# Side-chain replacements in a nanobody directed at a nuclease-like protein

Target, a nuclease-like protein from the Microgenomates group: MATETIRIDKSTEKVVRIIDGDTFEINGGIKVRLIGIDTPEMKNRNMTIDCFALEAKQKLESLLVGKEVFLIKDVSETDKYGRLLRYAFLGDEMINDTLVKGGYAKISTFPPDVKFKDQLLVSERQARESNSGLWSTCE

Starting nanobody (VHH): QVQLVESGGGLVQAEGSLRLSCLVSGDIGNPYAMGWYRQAPGKQREFVARIYFGDDIEYADSVRGRFTISKDNSKKTLYLQMGSLQPEDTAVYYCRLVGVGSYWGQGTQVTVSS

Predicted structure:
């Protein structure tokens, strides 16, 4: 009798579709909002798409669609809309930071979910100084 | 500047144990993740184990149940306790730290004899 004991893994979640550059859907119809960042909006006031909004959404699609991600919370479980507030990982890559480093997102933090505020600020400054993504394309 | 220094590698017989250490120096802030990777001769570097900032842990299937990752924040040290070692575990083992920057150690050789 041999039983292979699986250690307690944090569950991965399969990404089924991207809603916009900072929001995606996992199995079960559950929406995830990436902590600490804000991407240009796919639908702003007056039916226009913000500059770089499509690029941010497409970047997140290329990174996550069909992948399994590790989702780790800060303090809050959900926002007021019921979306899971998470940092998302592919392996050891934190997607929140990847989007900021690439100029797909600006930092946007709200207490109490501020664990990586300083790190994301560094990444945003680097993206701005290198004219990455939205920092070169948008005014 | 950030440095990662692995130690604890060596020669061990099959079914034996080793404990690897990774001493972290420099200002690393709050890392997103720290982990171990390994590379056998002629193969690509592969994931072994990772601990995330919230202390969630992930293992590769090939080591699950045999290896244990842990950390001691006061000593700035990441550990890999390797048990039930087999010849296929022979590799150079690398420590990795990921945050705003990404860092690798120089590696420590683990050799498991049959």
């Amino acid at each position: 009798m041999a039983t292979e004991t699986i250690r307690i893994d944090k569950s991965t979640e399969k990404v089924v579709r991207i809603i916009d550059g900072d929001t995606f859907e996992i199995n079960g119809g559950i929406k995830v909002r990436l902590i600490g960042i804000d991407t240009p909006e796919m639908k702003n006031r007056n039916m226009t798409i913000d500059c770089f909004a499509l690029e941010a959404k497409q970047k997140l699609e290329s990174l996550l669609v069909g992948k399994e991600v590790f989702l780790i919370k800060d303090v809050s479980e959900t926002d007021k809309y019921g979306r899971l507030l998470r940092y998302a990982f592919l392996g050891d890559e934190m997607i929140n930071d990847t989007l900021v480093k690439g100029g797909y997102a600006k930092i946007s933090t709200f207490p109490p979910d501020v664990k990586f505020k300083d790190q994301l600020l560094v990444s945003e400054r680097q993206a701005r100084e290198s004219n990455s993504g939205l920092w070169s394309t948008c005014e | 500047q950030v440095q990662l220094v692995e130690s604890g590698g060596g020669l061990v017989q099959a079914e034996g144990s080793l404990r690897l250490s990774c001493l972290v120096s420099g200002d690393i802030g709050n890392p997103y993740a720290m982990g171990w990777y390994r590379q056998a001769p002629g193969k690509q570097r592969e994931f072994v184990a990772r601990i995330y900032f919230g202390d969630d842990i992930e293992y590769a299937d090939s080591v699950r149940g045999r290896f244990t990752i842990s950390k001691d924040n006061s000593k700035k040290t990441l550990y890999l306790q390797m048990g039930s070692l087999q010849p296929e575990d022979t590799a150079v083992y690398y420590c990795r730290l990921v945050g705003v920057g990404s860092y690798w150690g120089q590696g420590t050789q683990v050799t498991v004899s049959s």

The site combines a hydrophobic strand surface (target F70, I72, Y87 and F89), loop residues including K10, G91, D92 and F116, and helical residues including D97, K101 and Q119. All of the binder's CDR loops reach it, as do some framework residues. Numbering is sequential along each chain and follows no antibody scheme.

All structures and binding changes are computational predictions, with none measured. Each candidate is made from and compared with the working design, the best so far, which is initially the starting nanobody.

## Y to F at position 32 and V to A at position 100

These replacements may leave the binder about equally potent, and neither is kept. In CDR1, F32 preserves the packing of Y32 against target F89, M94, D97, F116 and Q119 but cannot hydrogen-bond to D97. In CDR3, A100 gives up a backbone hydrogen bond to target K101 and most of its packing. Neither bond appears essential.

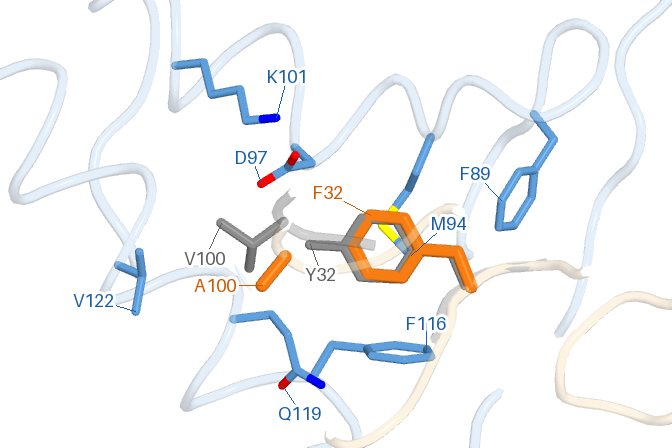
Binder Y to F at 32 and V to A at 100 near target F89, D97, K101 and Q119, with old side chains gray, new ones orange and target residues blue. Each close-up shows one of several predicted models, with close polar atoms joined by dashes; a bond that most other predictions lack is treated as absent in the text.

## Y to G at position 52 and E to G at position 58

This variant is predicted to bind far worse and is discarded. In CDR2, Y52 lies against target F70, I72 and F89 and hydrogen-bonds to the G91 backbone, while E58 touches F70. With both side chains gone, no reliable pose emerges. Lost packing and a looser loop are plausible causes, but the replacements cannot be judged separately.

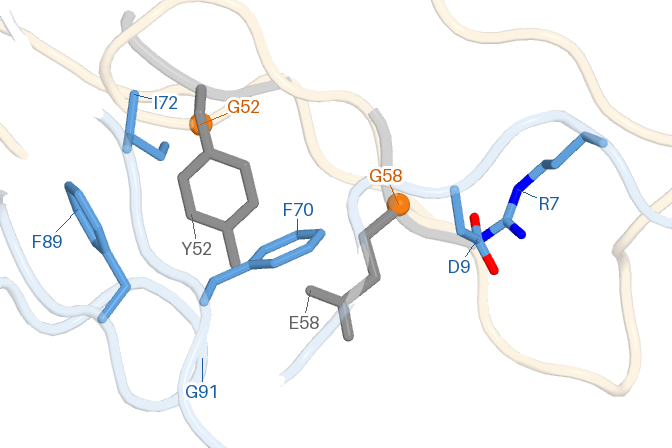
Binder Y to G at 52 and E to G at 58, overlaid on the earlier pose near target F70, I72, F89 and G91.

## Y to P at position 32 and F to N at position 53

For this binder, the pair is expected to hinder binding severely and is dropped. The candidate cannot be placed on the target with confidence. It lacks both the Y32 ring and the CDR2 ring of F53, which contacts target I72, Y87, F89, K115 and F116. Proline and a small polar amide probably cover this largely nonpolar surface poorly, though their separate effects are unknown.

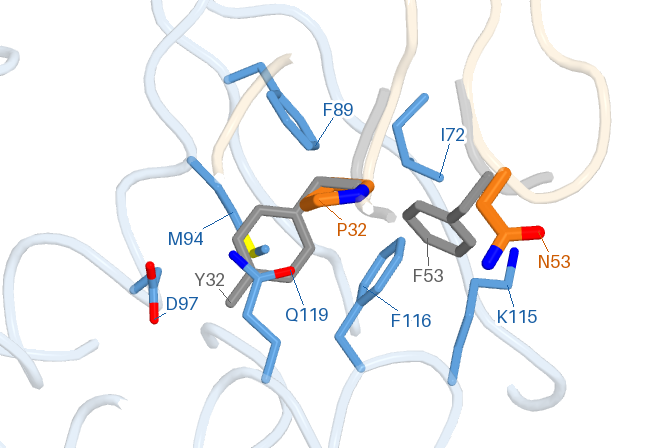
Binder Y to P at 32 and F to N at 53 near target I72, F89, M94 and F116.

## Y to L at position 52

Set against the working design, this variant has inferior predicted binding and is not retained. L52 still touches target F70, I72 and F89, but the hydrogen bond to G91 disappears, and binder R96 stops packing against target D92. Hydrophobicity alone seems insufficient where tyrosine offers both a flat ring and a hydroxyl.

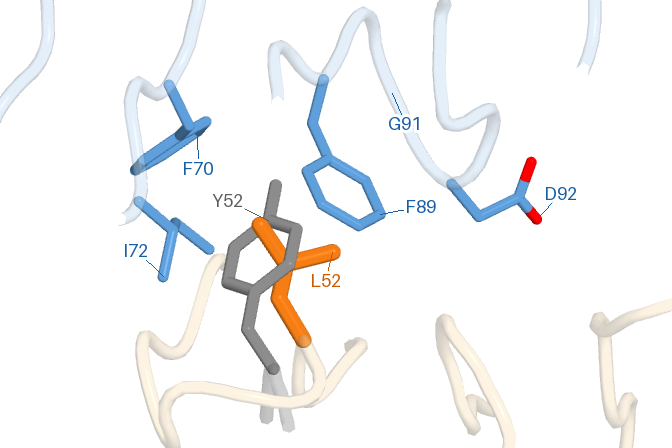
Binder Y to L at 52 near target F70, I72, F89, G91 and D92.

## D to L at position 56

If this replacement is introduced, the predicted verdict is improvement, and the candidate becomes the working design. D56, in CDR2, forms a salt bridge with target K10, whereas L56 lies against F70 and I72. Covering these nonpolar side chains is probably worth more than an ion pair that must compete with water.

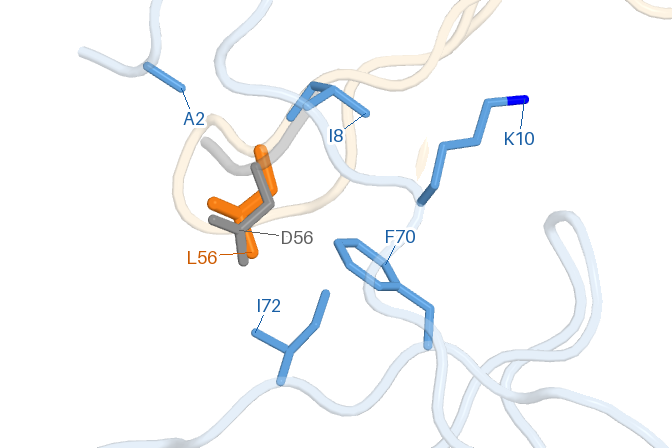
Binder D to L at 56 near target K10, F70 and I72.

## V to A at position 98 and V to T at position 100

Scoring this CDR3 pair suggests essentially unchanged binding, so it is not adopted. Like valine, A98 touches target D92. T100, similar in shape to valine, keeps the backbone bond to target K101 and the contact with V122 but loses packing on Q119. Both positions appear tolerant of modest changes.

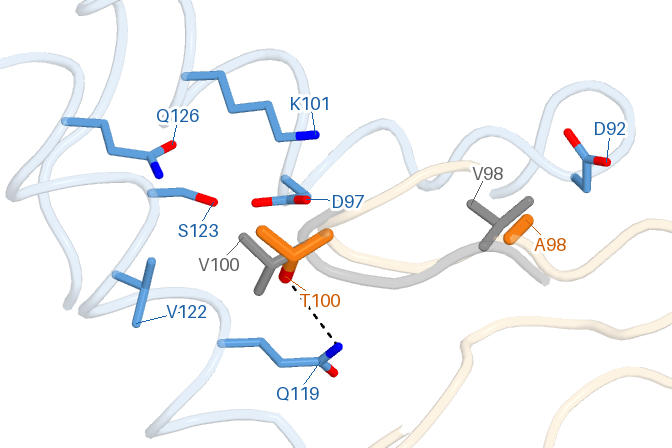
Binder V to A at 98 and V to T at 100 near target D92, K101, Q119 and V122.

## R to L at position 96

This replacement may render the binder less potent, and the arginine stays. R96, in CDR3, packs against target D92 and forms a salt bridge with it, while L96 only grazes it. Binder Y37 gains packing and binder R50 a salt bridge to D92, apparently without making up the loss.

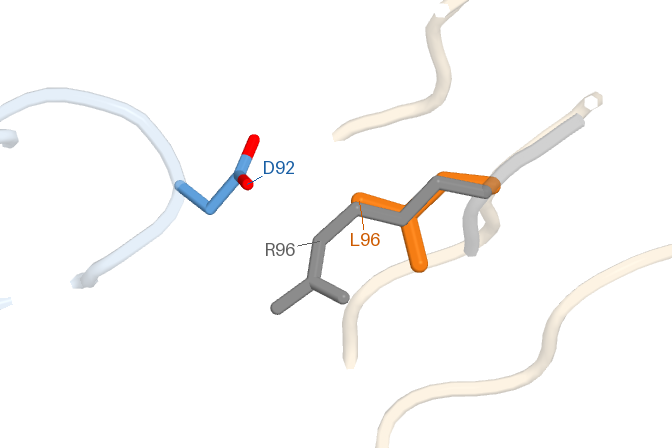
Binder R to L at 96 near target D92.

## R to F at position 50

This variant is computed to bind far worse and is set aside. R50, in CDR2, rests against target G91 and D92, and the phenylalanine candidate has no dependable pose. A rigid, uncharged ring probably suits this acidic loop less well than a flexible, positive side chain.

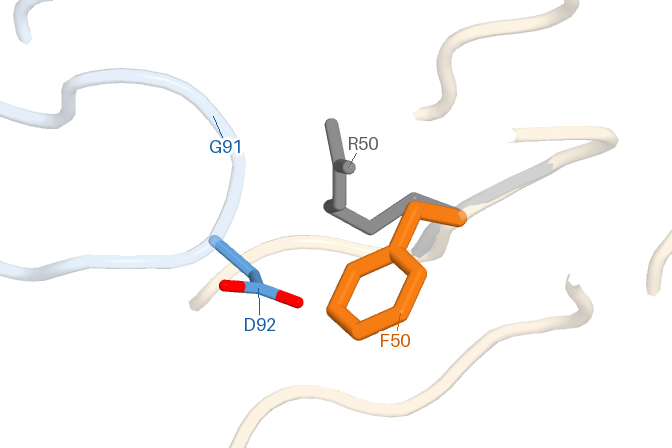
Binder R to F at 50, overlaid on the earlier pose near target G91 and D92.

## R to T at position 96 and V to I at position 100

For this binder, the combination is predicted to hinder binding and is not kept. T96 makes no lasting contact with the target. I100 touches target Q119 but loses V122 and the backbone bond to K101. Binder Y37 and R50 again gain contacts with D92, and binder L56 reaches target S11. The result is consistent with a need for R96, although I100 may contribute.

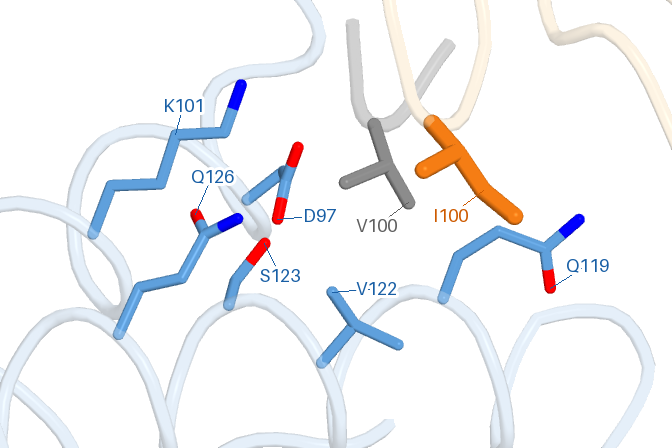
Binder V to I at 100 near target K101, Q119 and V122.

## G to N at position 99

Set against the working design, this variant is about the same in predicted binding and is not adopted here. G99, in CDR3, only brushes target D97 and K101. N99 does likewise and also grazes Q119. The pose moves, but the added amide finds no firm partner.

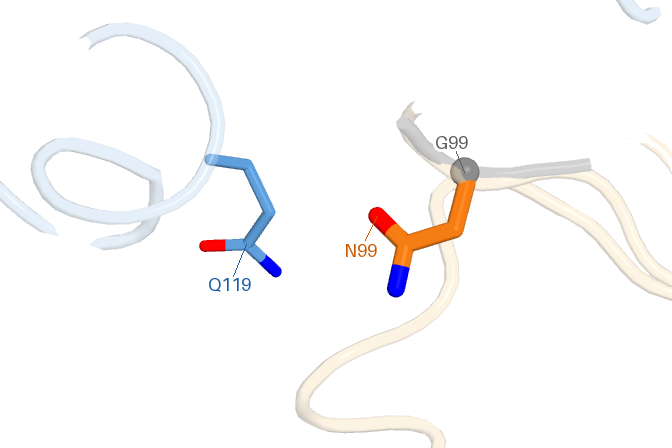
Binder G to N at 99 near target Q119.

## F to L at position 53

If this replacement is introduced, the predicted verdict is severe impairment, so F53 remains. L53 keeps target K115 and F116 but loses I72, Y87 and F89. The binder repositions, with its A33 reaching target D92 and its N30 no longer packing on F116. The phenyl ring appears to span the strand and loop surfaces in a way leucine cannot, which also fits the earlier N53 candidate.

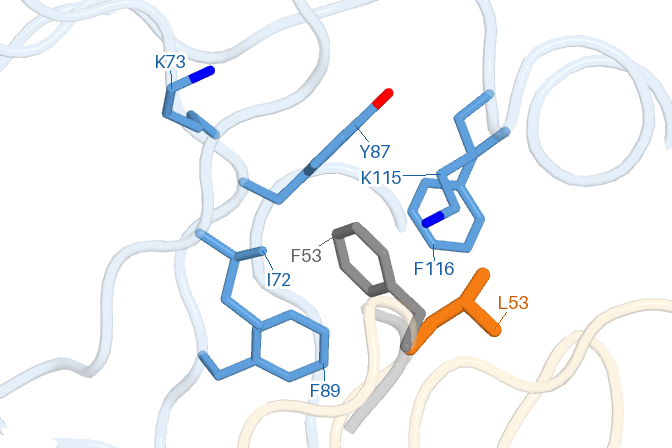
Binder F to L at 53 near target I72, Y87, F89, K115 and F116.

## D to G at position 55

Scoring this replacement suggests much poorer binding, and it is rejected. D55, in CDR2, has no persistent target contact in the working design, yet the glycine candidate yields no trustworthy pose. The contacts do not explain this. One possibility is that the aspartate helps shape the turn next to F53.

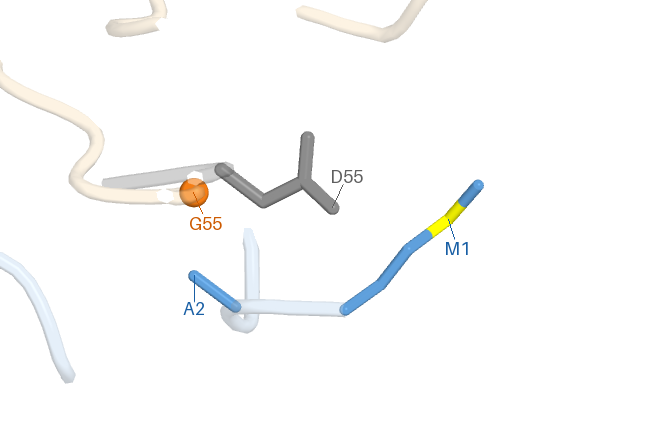
Binder D to G at 55, overlaid on the earlier pose near target M1 and A2.

## N to I at position 30 and G to N at position 99

These replacements may render the binder more potent, and both enter the working design. In CDR1, I30 keeps the packing of N30 on target F116 and its backbone hydrogen bond to Q119, while N99 remains peripheral. Because N99 alone makes little difference, I30 is the likelier source of the gain. Its partners are unchanged, but a nonpolar side chain plausibly suits F116 better than an amide does.

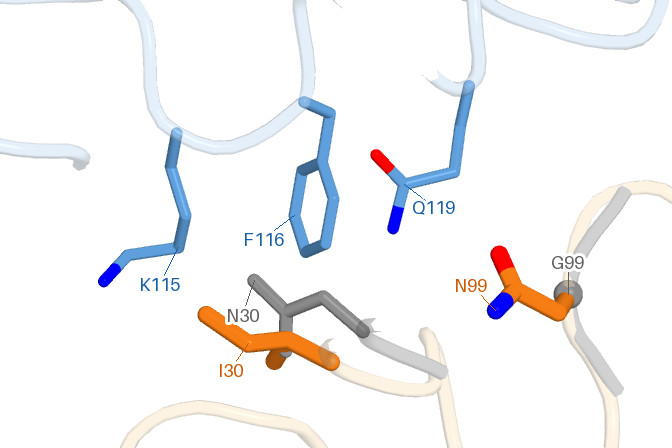
Binder N to I at 30 and G to N at 99 near target K115, F116 and Q119.

## V to A at position 98

This variant is expected to bind about as well, and V98 is retained. Alanine preserves the contact with target D92, as it does when paired with T100. The extra methyl groups of valine seem to add little.

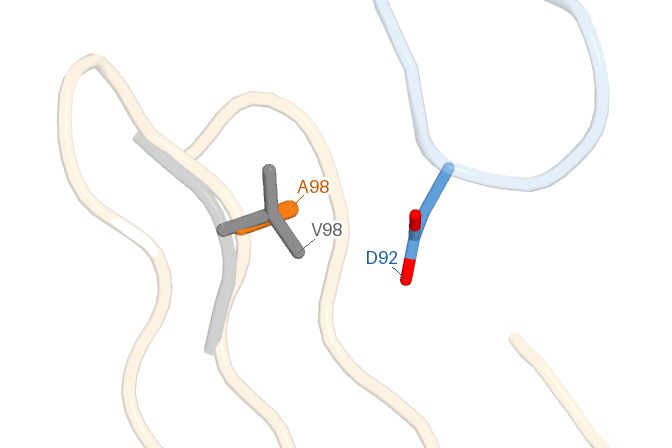
Binder V to A at 98 near target D92.

## L to A at position 56 and I to T at position 57

For this binder, the CDR2 pair is modelled as roughly binding-neutral and is not carried forward. In the working design, L56 touches target D9, F70 and I72, and I57 touches I6. A56 instead contacts K10 and F70, while T57 leaves I6 and skims F70. The contacts do not explain why this loss of bulk is tolerated, but they caution against reading position 56 by size alone.

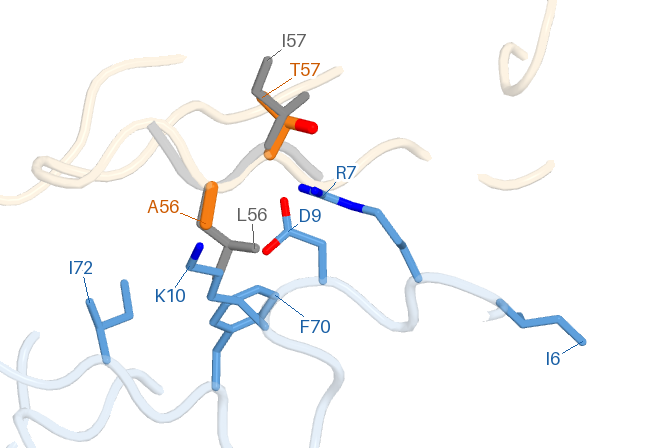
Binder L to A at 56 and I to T at 57 near target I6, D9, K10, F70 and I72.

## L to W at position 56

Set against the working design, this variant has superior predicted binding and takes its place. W56 keeps target F70 and I72 and exchanges D9 for R7 and K10, while binder E58 loses its contact with F70. The broad indole ring can plausibly cover the hydrophobic patch while also lying against the long, basic side chains beside it.

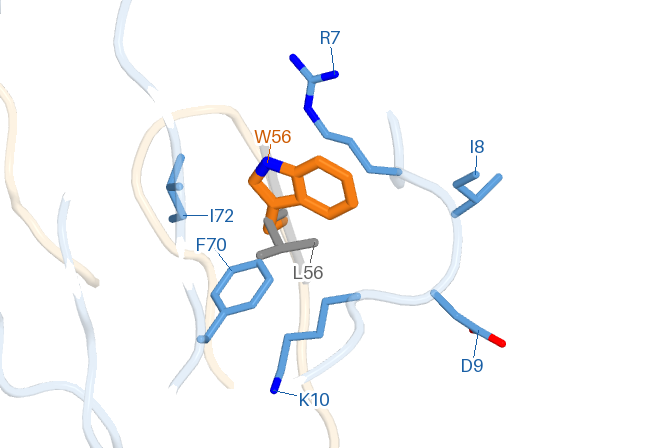
Binder L to W at 56 near target R7, K10, F70 and I72.

## G to P at position 54 and W to R at position 56

If these CDR2 replacements are introduced, the predicted verdict is severe impairment, and neither is kept. P54 loses the backbone hydrogen bond from G54 to target R7 and only grazes I72. R56 hydrogen-bonds to target S11 and touches I72 but gives up R7, K10 and F70.

The pose also changes. Binder F53 leaves target I72 and Y87, and A33 leaves D92, while I30 gains K115 and E58 regains F70. Proline may distort the turn, and arginine may be repelled by the basic target loop, but the effects cannot be separated.

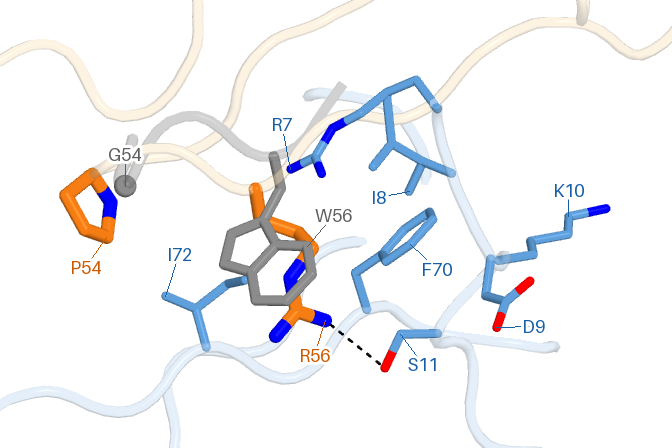
Binder G to P at 54 and W to R at 56 near target R7, K10, S11, F70 and I72.

## The final design and the target's preferences

The best design carries N to I at position 30, D to W at position 56 and G to N at position 99. It has a confidently modelled interface and is predicted to bind far better than the starting nanobody.

Final sequence: QVQLVESGGGLVQAEGSLRLSCLVSGDIGIPYAMGWYRQAPGKQREFVARIYFGDWIEYADSVRGRFTISKDNSKKTLYLQMGSLQPEDTAVYYCRLVNVGSYWGQGTQVTVSS

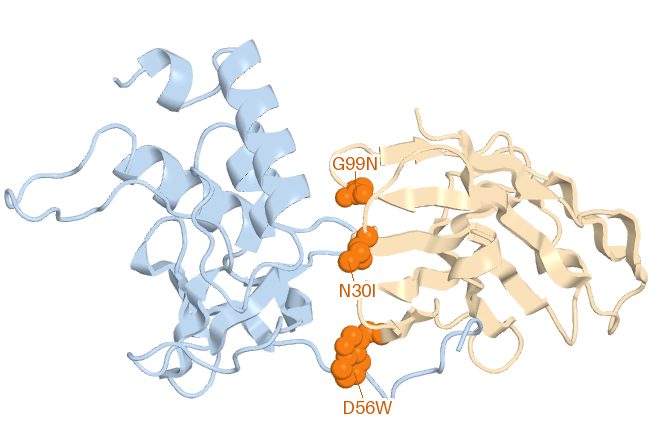
The final complex, with the target pale blue, the binder pale orange and side chains that differ from the start as orange spheres.

The predictions favor an aromatic CDR2 over the target's hydrophobic strands. Binder F53 spans from I72 and Y87 to F116, Y52 adds a hydrogen bond to G91, and W56 links F70 and I72 to the basic loop. In CDR1, they favor nonpolar I30 against target F116 and are compatible with either tyrosine or phenylalanine at 32. Around target D92, they favor keeping binder R50 and R96. Binder positions 98 to 100 appear more permissive, accepting several small side chains.

The changes to avoid, on these predictions, are leucine in place of the rings at 52 or 53, uncharged residues at 50 or 96, and glycine at 55. Glycines at 52 and 58, P32 with N53, and P54 with R56 are also disfavored, each as a pair.